Client: The target is a ubiquitin-like domain-containing protein from Nepetoideae.

Target sequence: MEGRATTSGKSRLDQPLQHKTVVAIKSQDGDTAYYRVEREKKIGVLLSIYCKGRNIKKSDVTFIHDGVRIQPTKTFIQLGIKDGDEIDAMVHQNGGGYLC

Starting nanobody, numbered sequentially: QVQLVESGGGLVQAGGSLRLSCAASGRTSSLKEMGWFRQAPGKEREFVAAIDFRGDIEYYADSVKGRFTISRDNAKNTVYLQMNSLKPEDTAVYYCAATDTDGTLGKGNFTLRYWGQGTQVTVSS

The predicted pose of the binder on its target:
């Protein structure tokens, strides 16, 4: 819907867009995964899904949004994550890594 | 022990829309996510979209983000793929897939996946 003056015309089919946001997780090698998530959920669930899909332990990766390490207990709202935002995934390697 | 049946494929003009459905039956209580893959003639099967049941987290291939939306029925083991702004490059057989393991459909080990028979989507220019 264009224009913010029209409020009562939305159908129930528009609810997912109002309650969800798109976020990308981008790895150091340029691999990017796109997710749509419920804004009020804790981000830790998404981070776990990312790690499971790559057989990576959460202790071996650091997630960063806007230069700040993500606390998994925060919601997407609490982190200020907007639609289309990117999260950097920094996978730790033997003998080196990005520690906070 | 899980059966997947796709429906909703067909012929559509570029820029049009289609909605695919996938119904799961059998021992579905252990399923952790369902999703879609596609395969064009002469190409490898590629991931399209999936939804994880434990957090209703949707995830998408780069090529379909913003155009396709995966969803599921609250009470049933049925998932839908709403495909908008279709392009001729989207022409493929679309396969429903599911897993009952801790891996994910989009990445990782694919050995414990259930597959449907596929439904043809053809996008004409």
């Amino acid at each position: 819907m264009e224009g913010r003056a029209t409020t009562s015309g939305k159908s129930r089919l528009d609810q997912p867009l109002q309650h969800k946001t798109v976020v990308a997780i981008k790895s150091q090698d340029g691999d990017t995964a796109y997710y749509r998530v419920e804004r009020e959920k804790k981000i830790g669930v998404l981070l776990s899904i990312y790690c499971k899909g790559r057989n990576i332990k959460k202790s071996d990766v650091t997630f960063i949004h806007d230069g700040v390490r993500i606390q998994p207990t925060k919601t997407f709202i609490q982190l200020g994550i907007k639609d289309g935002d990117e999260i950097d995934a920094m996978v730790h390697q033997n003998g080196g890594g990005y520690l906070c | 022990q899980v059966q997947l049946v796709e429906s909703g494929g067909g012929l559509v003009q570029a820029g049009g829309s289609l909605r695919l459905s996938c119904a799961a039956s059998g021992r579905t209580s252990s399923l952790k996510e369902m999703g879609w893959f596609r395969q064009a003639p002469g190409k490898e099967r590629e991931f399209v979209a999936a939804i994880d049941f434990r957090g209703d987290i949707e995830y998408y291939a780069d090529s379909v983000k913003g155009r396709f939306t995966i969803s599921r029925d609250n009470a049933k083991n049925t998932v839908y793929l709403q495909m908008n702004s279709l392009k001729p490059e989207d022409t493929a057989v679309y396969y429903c897939a599911a897993t009952d393991t801790d891996g994910t459909l989009g990445k990782g080990n694919f050995t414990l996946r259930y597959w449907g028979q596929g439904t043809q989507v053809t996008v004409s220019s």

Consultant: All structures and binding outcomes here are computed predictions, not measurements.

Client: Binder K107, in CDR3, rests against target G53 and R54, close to that arginine's positive charge. Suppose someone swaps in K107F. Is that an upgrade for binding?

Consultant: No, the prediction is more of a wash, so K107 stays. Phenylalanine keeps both contacts without the like charge. Elsewhere, binder G55 and D56 gain polar contacts with target K20 and K41, while some packing on target I49 and Y35 disappears. These changes may offset one another.

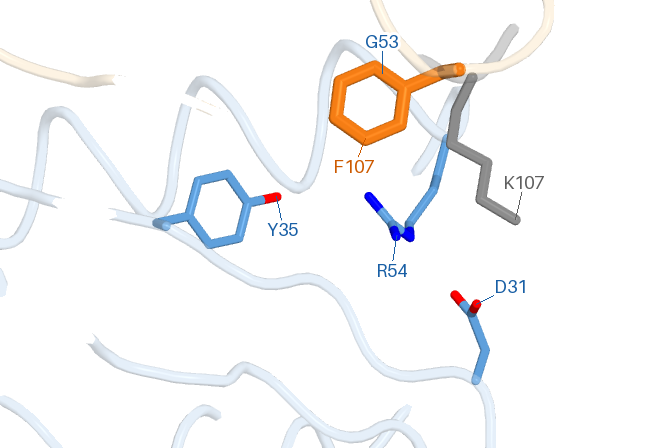
K107F near target D31, Y35, G53 and R54, with the old side chain gray, the new one orange and target residues blue. Throughout, dashed lines are the polar contacts of just the one model drawn; some don't hold up in repeat predictions, and the text doesn't count them.

Client: Binder T104, also in CDR3, lies against target K52. Can you tell me whether T104S damages the interface?

Consultant: No, predicted binding holds, though without a gain to carry forward. Serine lacks threonine's methyl group and only grazes target G53, so the packing on K52 probably contributes little.

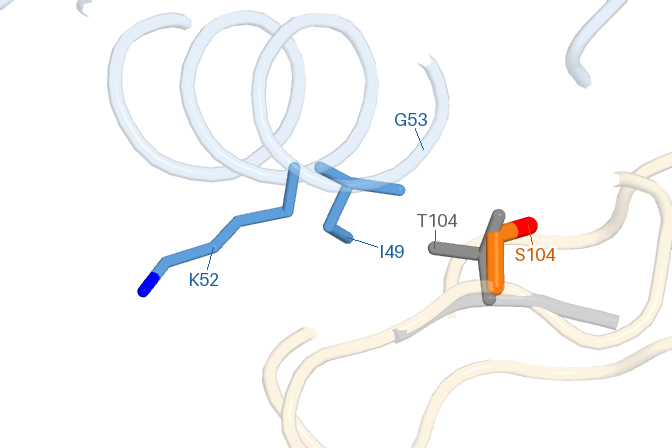
T104S with target I49, K52 and G53.

Client: In CDR2, binder D56 sits near target E38, another negative charge. Would D56I make the nanobody bind any differently?

Consultant: Yes, it is predicted to bind more weakly, so D56 stays. The variant has no reliable placement on the target. Isoleucine removes the like charge, but a hydrophobic branch may be a poor match for surroundings that include target E38 and K41.

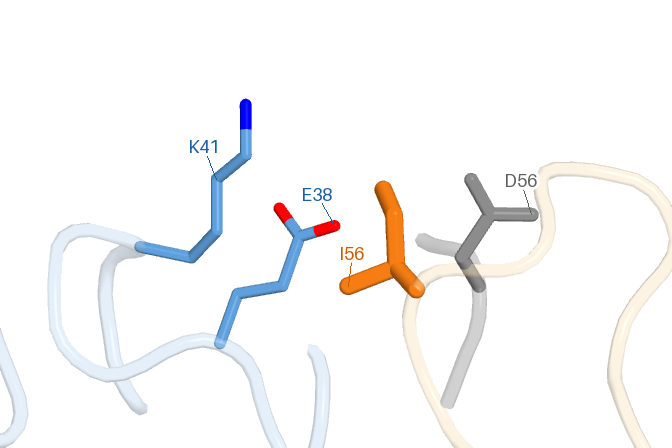
D56I with target E38 and K41.

Client: Binder D102, in CDR3, only brushes target K52. What verdict would you give D102Q?

Consultant: Neutral; predicted binding is flat, and the substitution is not kept. Glutamine is longer and uncharged but makes the same faint contact, suggesting that little depends on this side chain here.

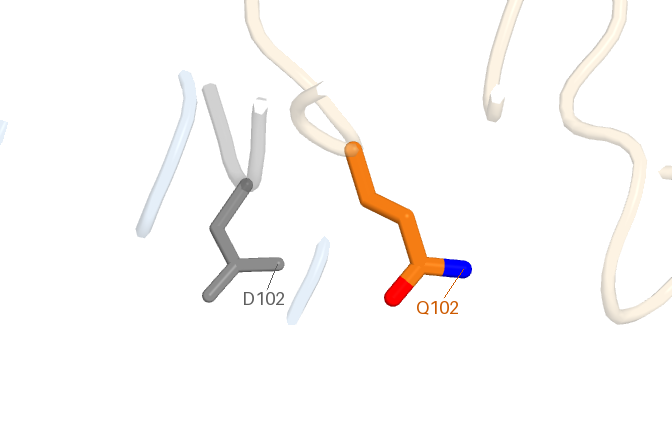
D102Q, with the old binder laid onto the new pose and no target residue close enough to draw.

Client: Back to binder K107, beside target G53 and R54. Say we engineer in K107R. Gain, loss, or no real change?

Consultant: No real change is predicted, so the starting design remains the current lead. Arginine keeps the packing and adds a salt bridge to target D31, but still puts positive charge beside target R54. The extra ion pair may be too exposed to water to matter much.

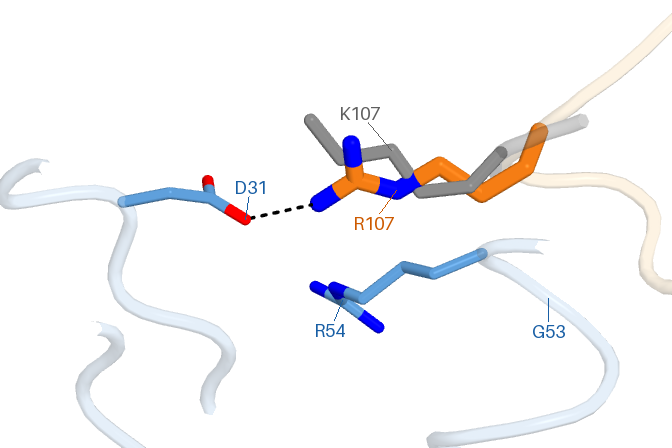
K107R with target D31, G53 and R54.

Client: Binder Y59, in CDR2, leans on Y35 in a target strand. Would swapping in Y59Q be an upgrade?

Consultant: Yes, a large predicted upgrade, and this variant becomes the current lead. Glutamine also packs against target Y35, so the contacts alone don't explain the gain. Possibly a slimmer, flexible polar side chain fits beside that ring more easily than a second aromatic ring does.

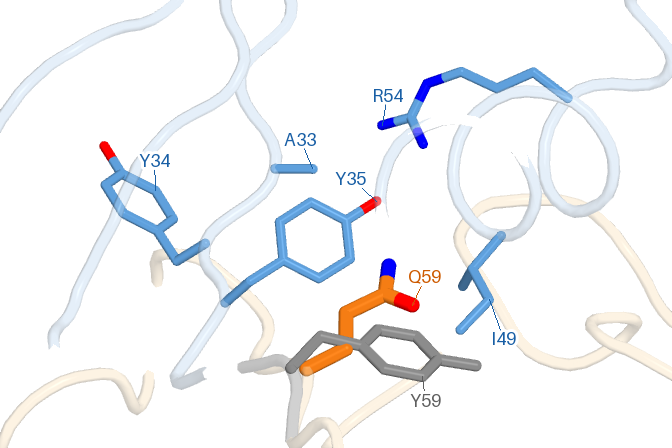
Y59Q with target A33, Y34, Y35, I49 and R54.

Client: Binder G55, in CDR2, makes only slight contact with K41 in a target loop. Does G55D damage the interface?

Consultant: No, it is predicted to benefit binding, and it joins Y59Q in the current lead. Aspartate forms a salt bridge with target K41 and packs against helical V45. Having a side chain to meet that surface may help, but the binder's pose also shifts, so the gain can't be pinned on the salt bridge.

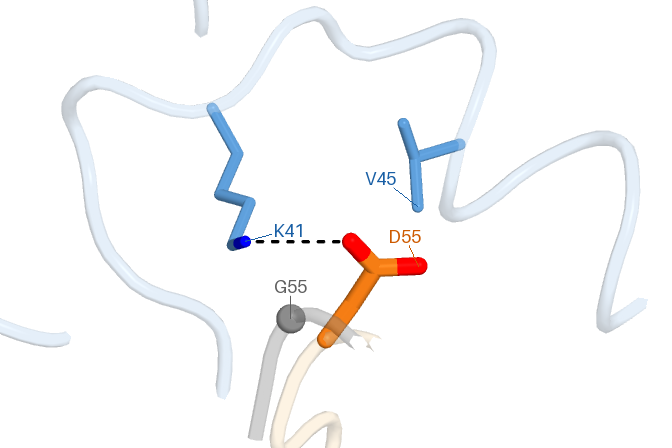
G55D with target K41 and V45.

Client: Binder E58, in CDR2, forms salt bridges with target K20 and R36, and also meets R36 through packing and a backbone hydrogen bond. Would E58L bind any differently from the current lead?

Consultant: Yes, far more weakly in the prediction, so E58 stays. No dependable pose emerges. Leucine has a backbone capable of the same hydrogen bond, but cannot pair with either positive side chain, which probably accounts for the loss.

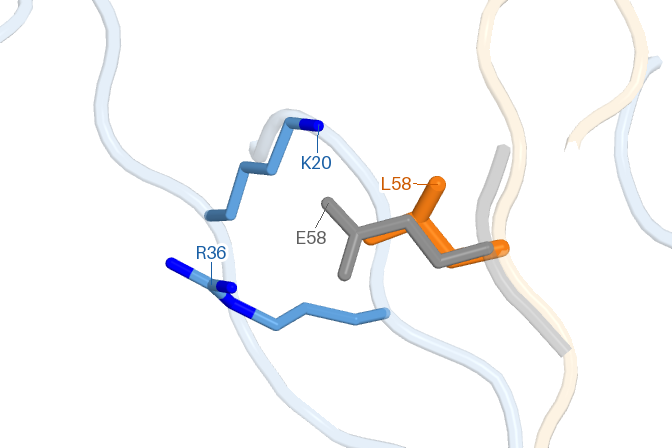
E58L laid onto the earlier design's pose, with target K20 and R36.

Client: Next door, binder I57 nestles among target Y35, V37, V45, L46 and I49. What is your verdict on I57Q/E58L, which also replaces the glutamate paired with target K20 and R36?

Consultant: Unfavourable; predicted binding drops sharply, and neither substitution is kept. The complex again has no trustworthy pose. A polar amide seems ill suited to that hydrophobic patch, but E58L causes a large loss alone, so the cost of I57Q is unknown.

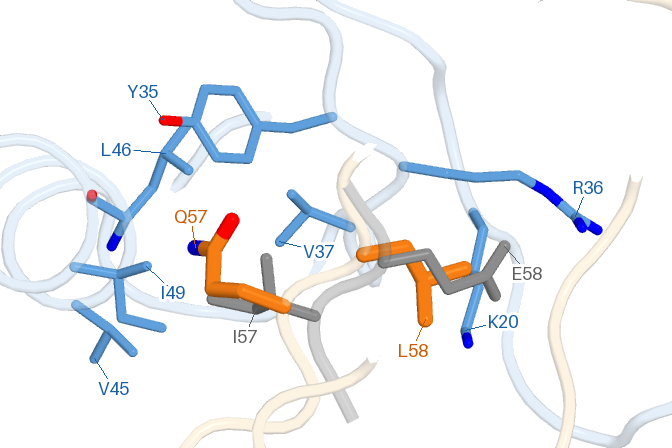
I57Q/E58L laid onto the earlier design's pose, with target K20, Y35, R36, V37, V45, L46 and I49.

Client: Say we put in E58W instead, where the binder's glutamate bridges target K20 and R36. Gain, loss, or no real change?

Consultant: A large predicted loss, leaving the current lead as it is. Tryptophan can in principle stack against arginine or lysine, yet no convincing pose forms. Together with the leucine result, this suggests the site needs negative charge, for which hydrophobic bulk is no substitute.

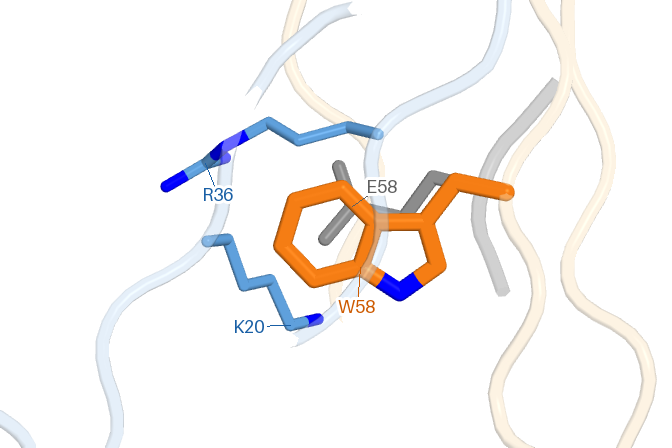
E58W laid onto the earlier design's pose, with target K20 and R36.

Client: In the current lead, binder D52 in CDR2 just grazes target I49, while binder K107 pairs with target D31 and lies against the like-charged target R54. Suppose someone swaps in D52V/K107G. Is that an upgrade?

Consultant: Yes, a predicted upgrade, and both substitutions enter the current lead. Valine packs on target I49, a natural hydrophobic partner. Glycine gives up the salt bridge and hardly reaches target G53 and R54, but removes the like charge.

The neighbours rearrange too. Binder N109 gains hydrogen bonds to the backbone of target K52 and G53, and binder D56 pairs with target K20. Meanwhile, binder D55 loses its bridge to target K41, and binder I57 loses contact with target Y35 and V45. Better packing and a more adaptable CDR3 are both plausible reasons, and neither substitution can take the credit alone.

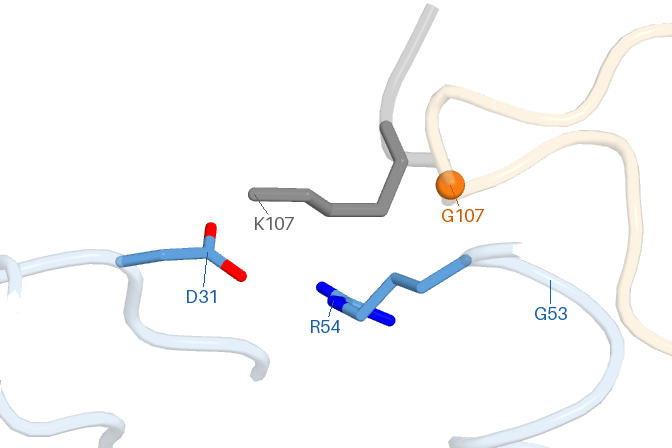
K107G with target D31, G53 and R54.

Client: Binder G103, in CDR3, makes a backbone hydrogen bond with target G53. Can you tell me whether G103N harms the interface?

Consultant: No, binding is expected to hold, and the current lead keeps G103. Asparagine makes no consistent target contact. Binder D102 loses a salt bridge to target K52, and binder N109 loses a hydrogen bond to K52 and its packing on G53. That so much can go suggests these CDR3 contacts are secondary.

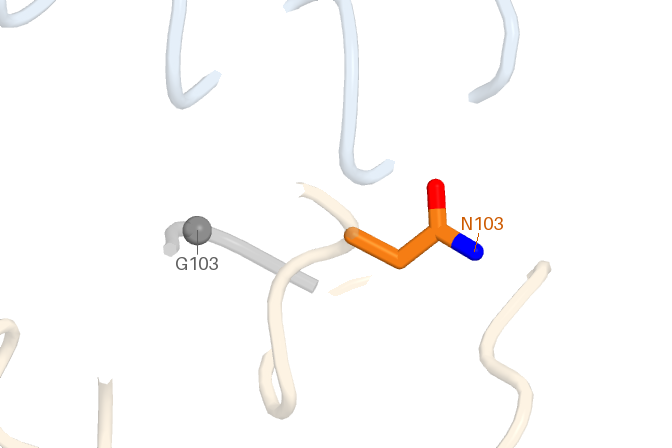
G103N, with the old binder laid onto the new pose and no target residue near enough to draw.

Client: The current lead has that salt bridge between binder D102 and target K52. Would D102W bind any differently?

Consultant: No, essentially no differently in the prediction, so D102 stays. Tryptophan only skims target K52. Binder R54 and I57 gain packing on target V45, while binder D56 loses its bridge to target K20 and binder N109 loses some contacts. As with glutamine, this position seems tolerant.

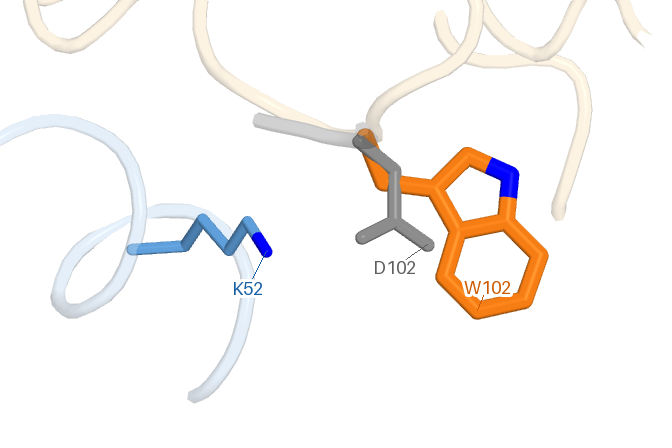
D102W with target K52.

Client: Binder G108, in CDR3, scarcely contacts target G53. What verdict does G108F get?

Consultant: Neutral; computed binding is flat, and G108 remains. Phenylalanine packs against target R54, and its backbone forms a hydrogen bond with target G53. However, the bridge from binder D56 to target K20 disappears, so the variant may simply trade one contact for another.

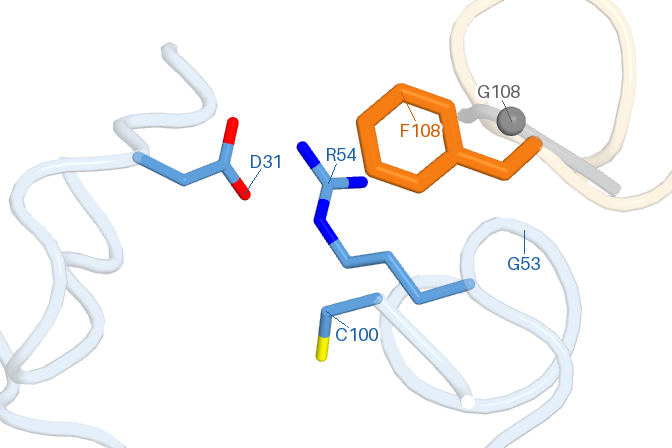
G108F with target D31, G53, R54 and C100.

Client: Binder Q59 rests on target Y35. Say we restore the tyrosine with Q59Y. Gain, loss, or no real change?

Consultant: A predicted loss, so Q59 stays. Tyrosine still packs on target Y35, and again the contacts don't reveal the cause. The preference for glutamine nevertheless holds in both directions, even with other substitutions present.

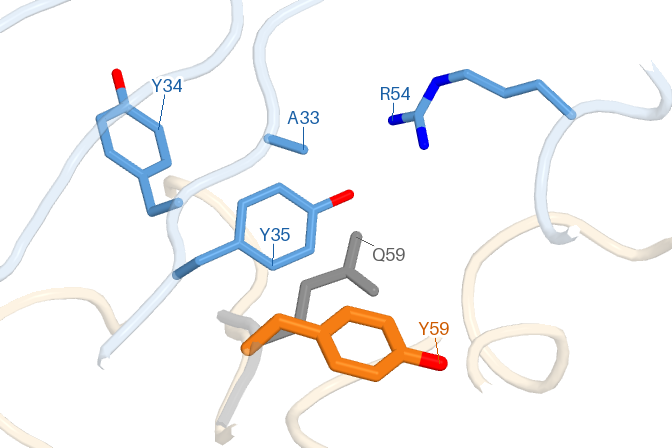
Q59Y with target A33, Y34, Y35 and R54.

Client: Binder D55 now lies against target K41, V45 and I49. Would swapping in D55S be an upgrade?

Consultant: No, more of a wash as modelled, and D55 is retained. The smaller serine touches all three only lightly. Binder I57 recovers its packing on target Y35 and V45, while binder D56 loses its bridge to target K20. Negative charge at binder position 55 therefore appears dispensable in this design.

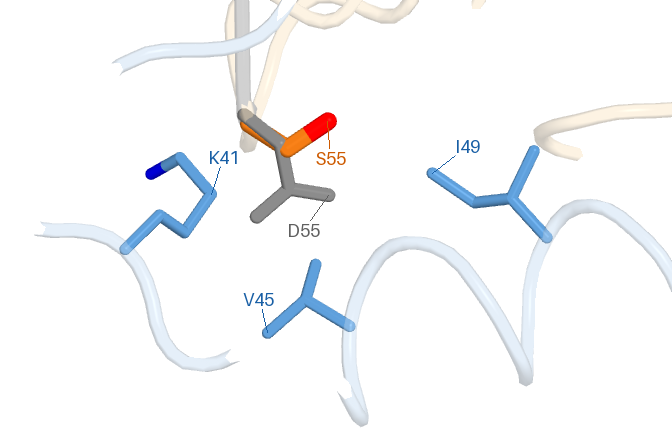
D55S with target K41, V45 and I49.

Client: Returning to binder G103 and its backbone bond with target G53, does G103A damage the interface?

Consultant: No, predicted binding holds, with no gain to keep. Alanine has no lasting target contact, and binder N109 loses its hydrogen bonds to target K52 and G53, while binder T104 gains packing on target I49. Even a methyl group seems to rearrange this loop, apparently at little cost.

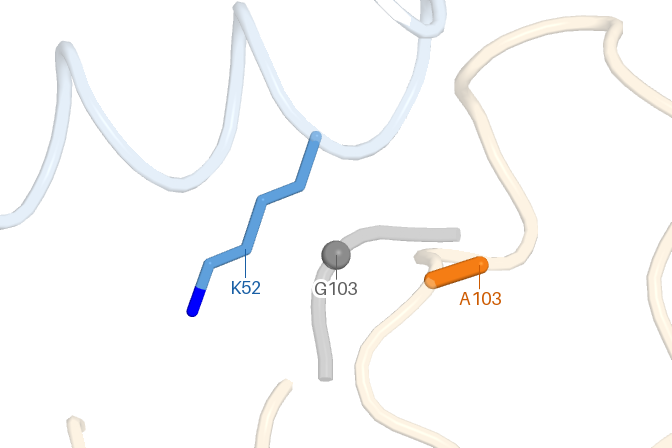
G103A, with the old binder laid onto the new pose, beside target K52.

Client: Consider D55E/G103H, replacing the binder aspartate against target K41, V45 and I49 and the glycine bonded to target G53. Would it bind any differently from the current lead?

Consultant: No, predicted binding is about the same, so neither is adopted. Glutamate keeps the packing on target V45 and I49 and makes a backbone-mediated hydrogen bond with K41; histidine just brushes target K52. Binder I57 regains target Y35, while binder D102 loses its salt bridge and binder N109 some packing. Both positions look tolerant, though opposing effects could be hidden in the pair.

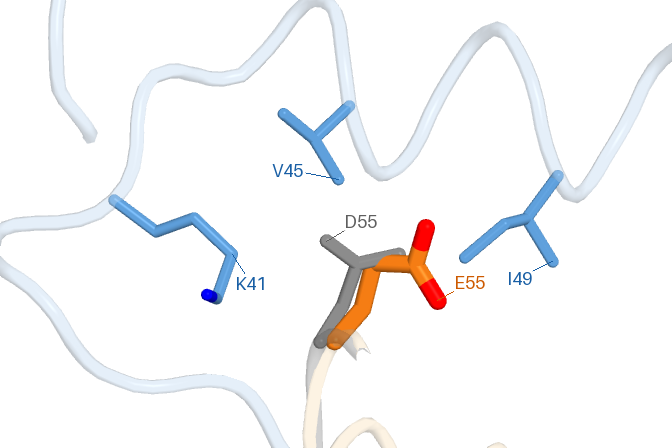
D55E with target K41, V45 and I49.

Client: Which design comes out best overall?

Consultant: The one carrying D52V/G55D/Y59Q/K107G. It is predicted to bind far better than the starting nanobody, with a confidently modelled interface.

Final sequence: QVQLVESGGGLVQAGGSLRLSCAASGRTSSLKEMGWFRQAPGKEREFVAAIVFRDDIEQYADSVKGRFTISRDNAKNTVYLQMNSLKPEDTAVYYCAATDTDGTLGGGNFTLRYWGQGTQVTVSS

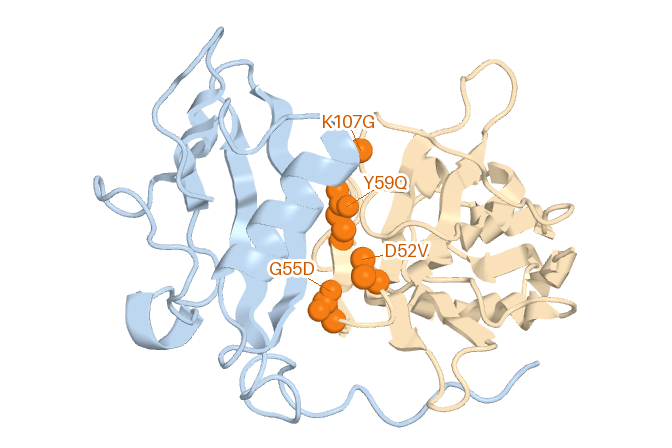
The whole final complex, with the target pale blue, the binder pale orange and the side chains that differ from the start as orange spheres.

Client: What does this target want from a binder?

Consultant: The predictions favour an interface carried by CDR2 and the framework just after it. Keep glutamate at binder position 58 to pair with target K20 and R36, and aspartate at 56, which can also reach K20. At 59, glutamine is preferred to tyrosine against target Y35. Aspartate improves on glycine at 55, although serine serves about as well in the final design.

Hydrophobic binder side chains appear to belong on the target's V37, L46 and I49 patch, where I57 and V52 sit, though neither is tested alone. Binder Y60, D62 and K65 meet target Y34 and are also untested.

CDR3 lies along target K52 through N55 and tolerates varied side chains, with glycine at binder 107 favoured in combination with V52. Extra bulk or an added salt bridge in that loop brings no predicted gain. Above all, avoid trading the binder's acidic residues at 56 and 58 for hydrophobic ones.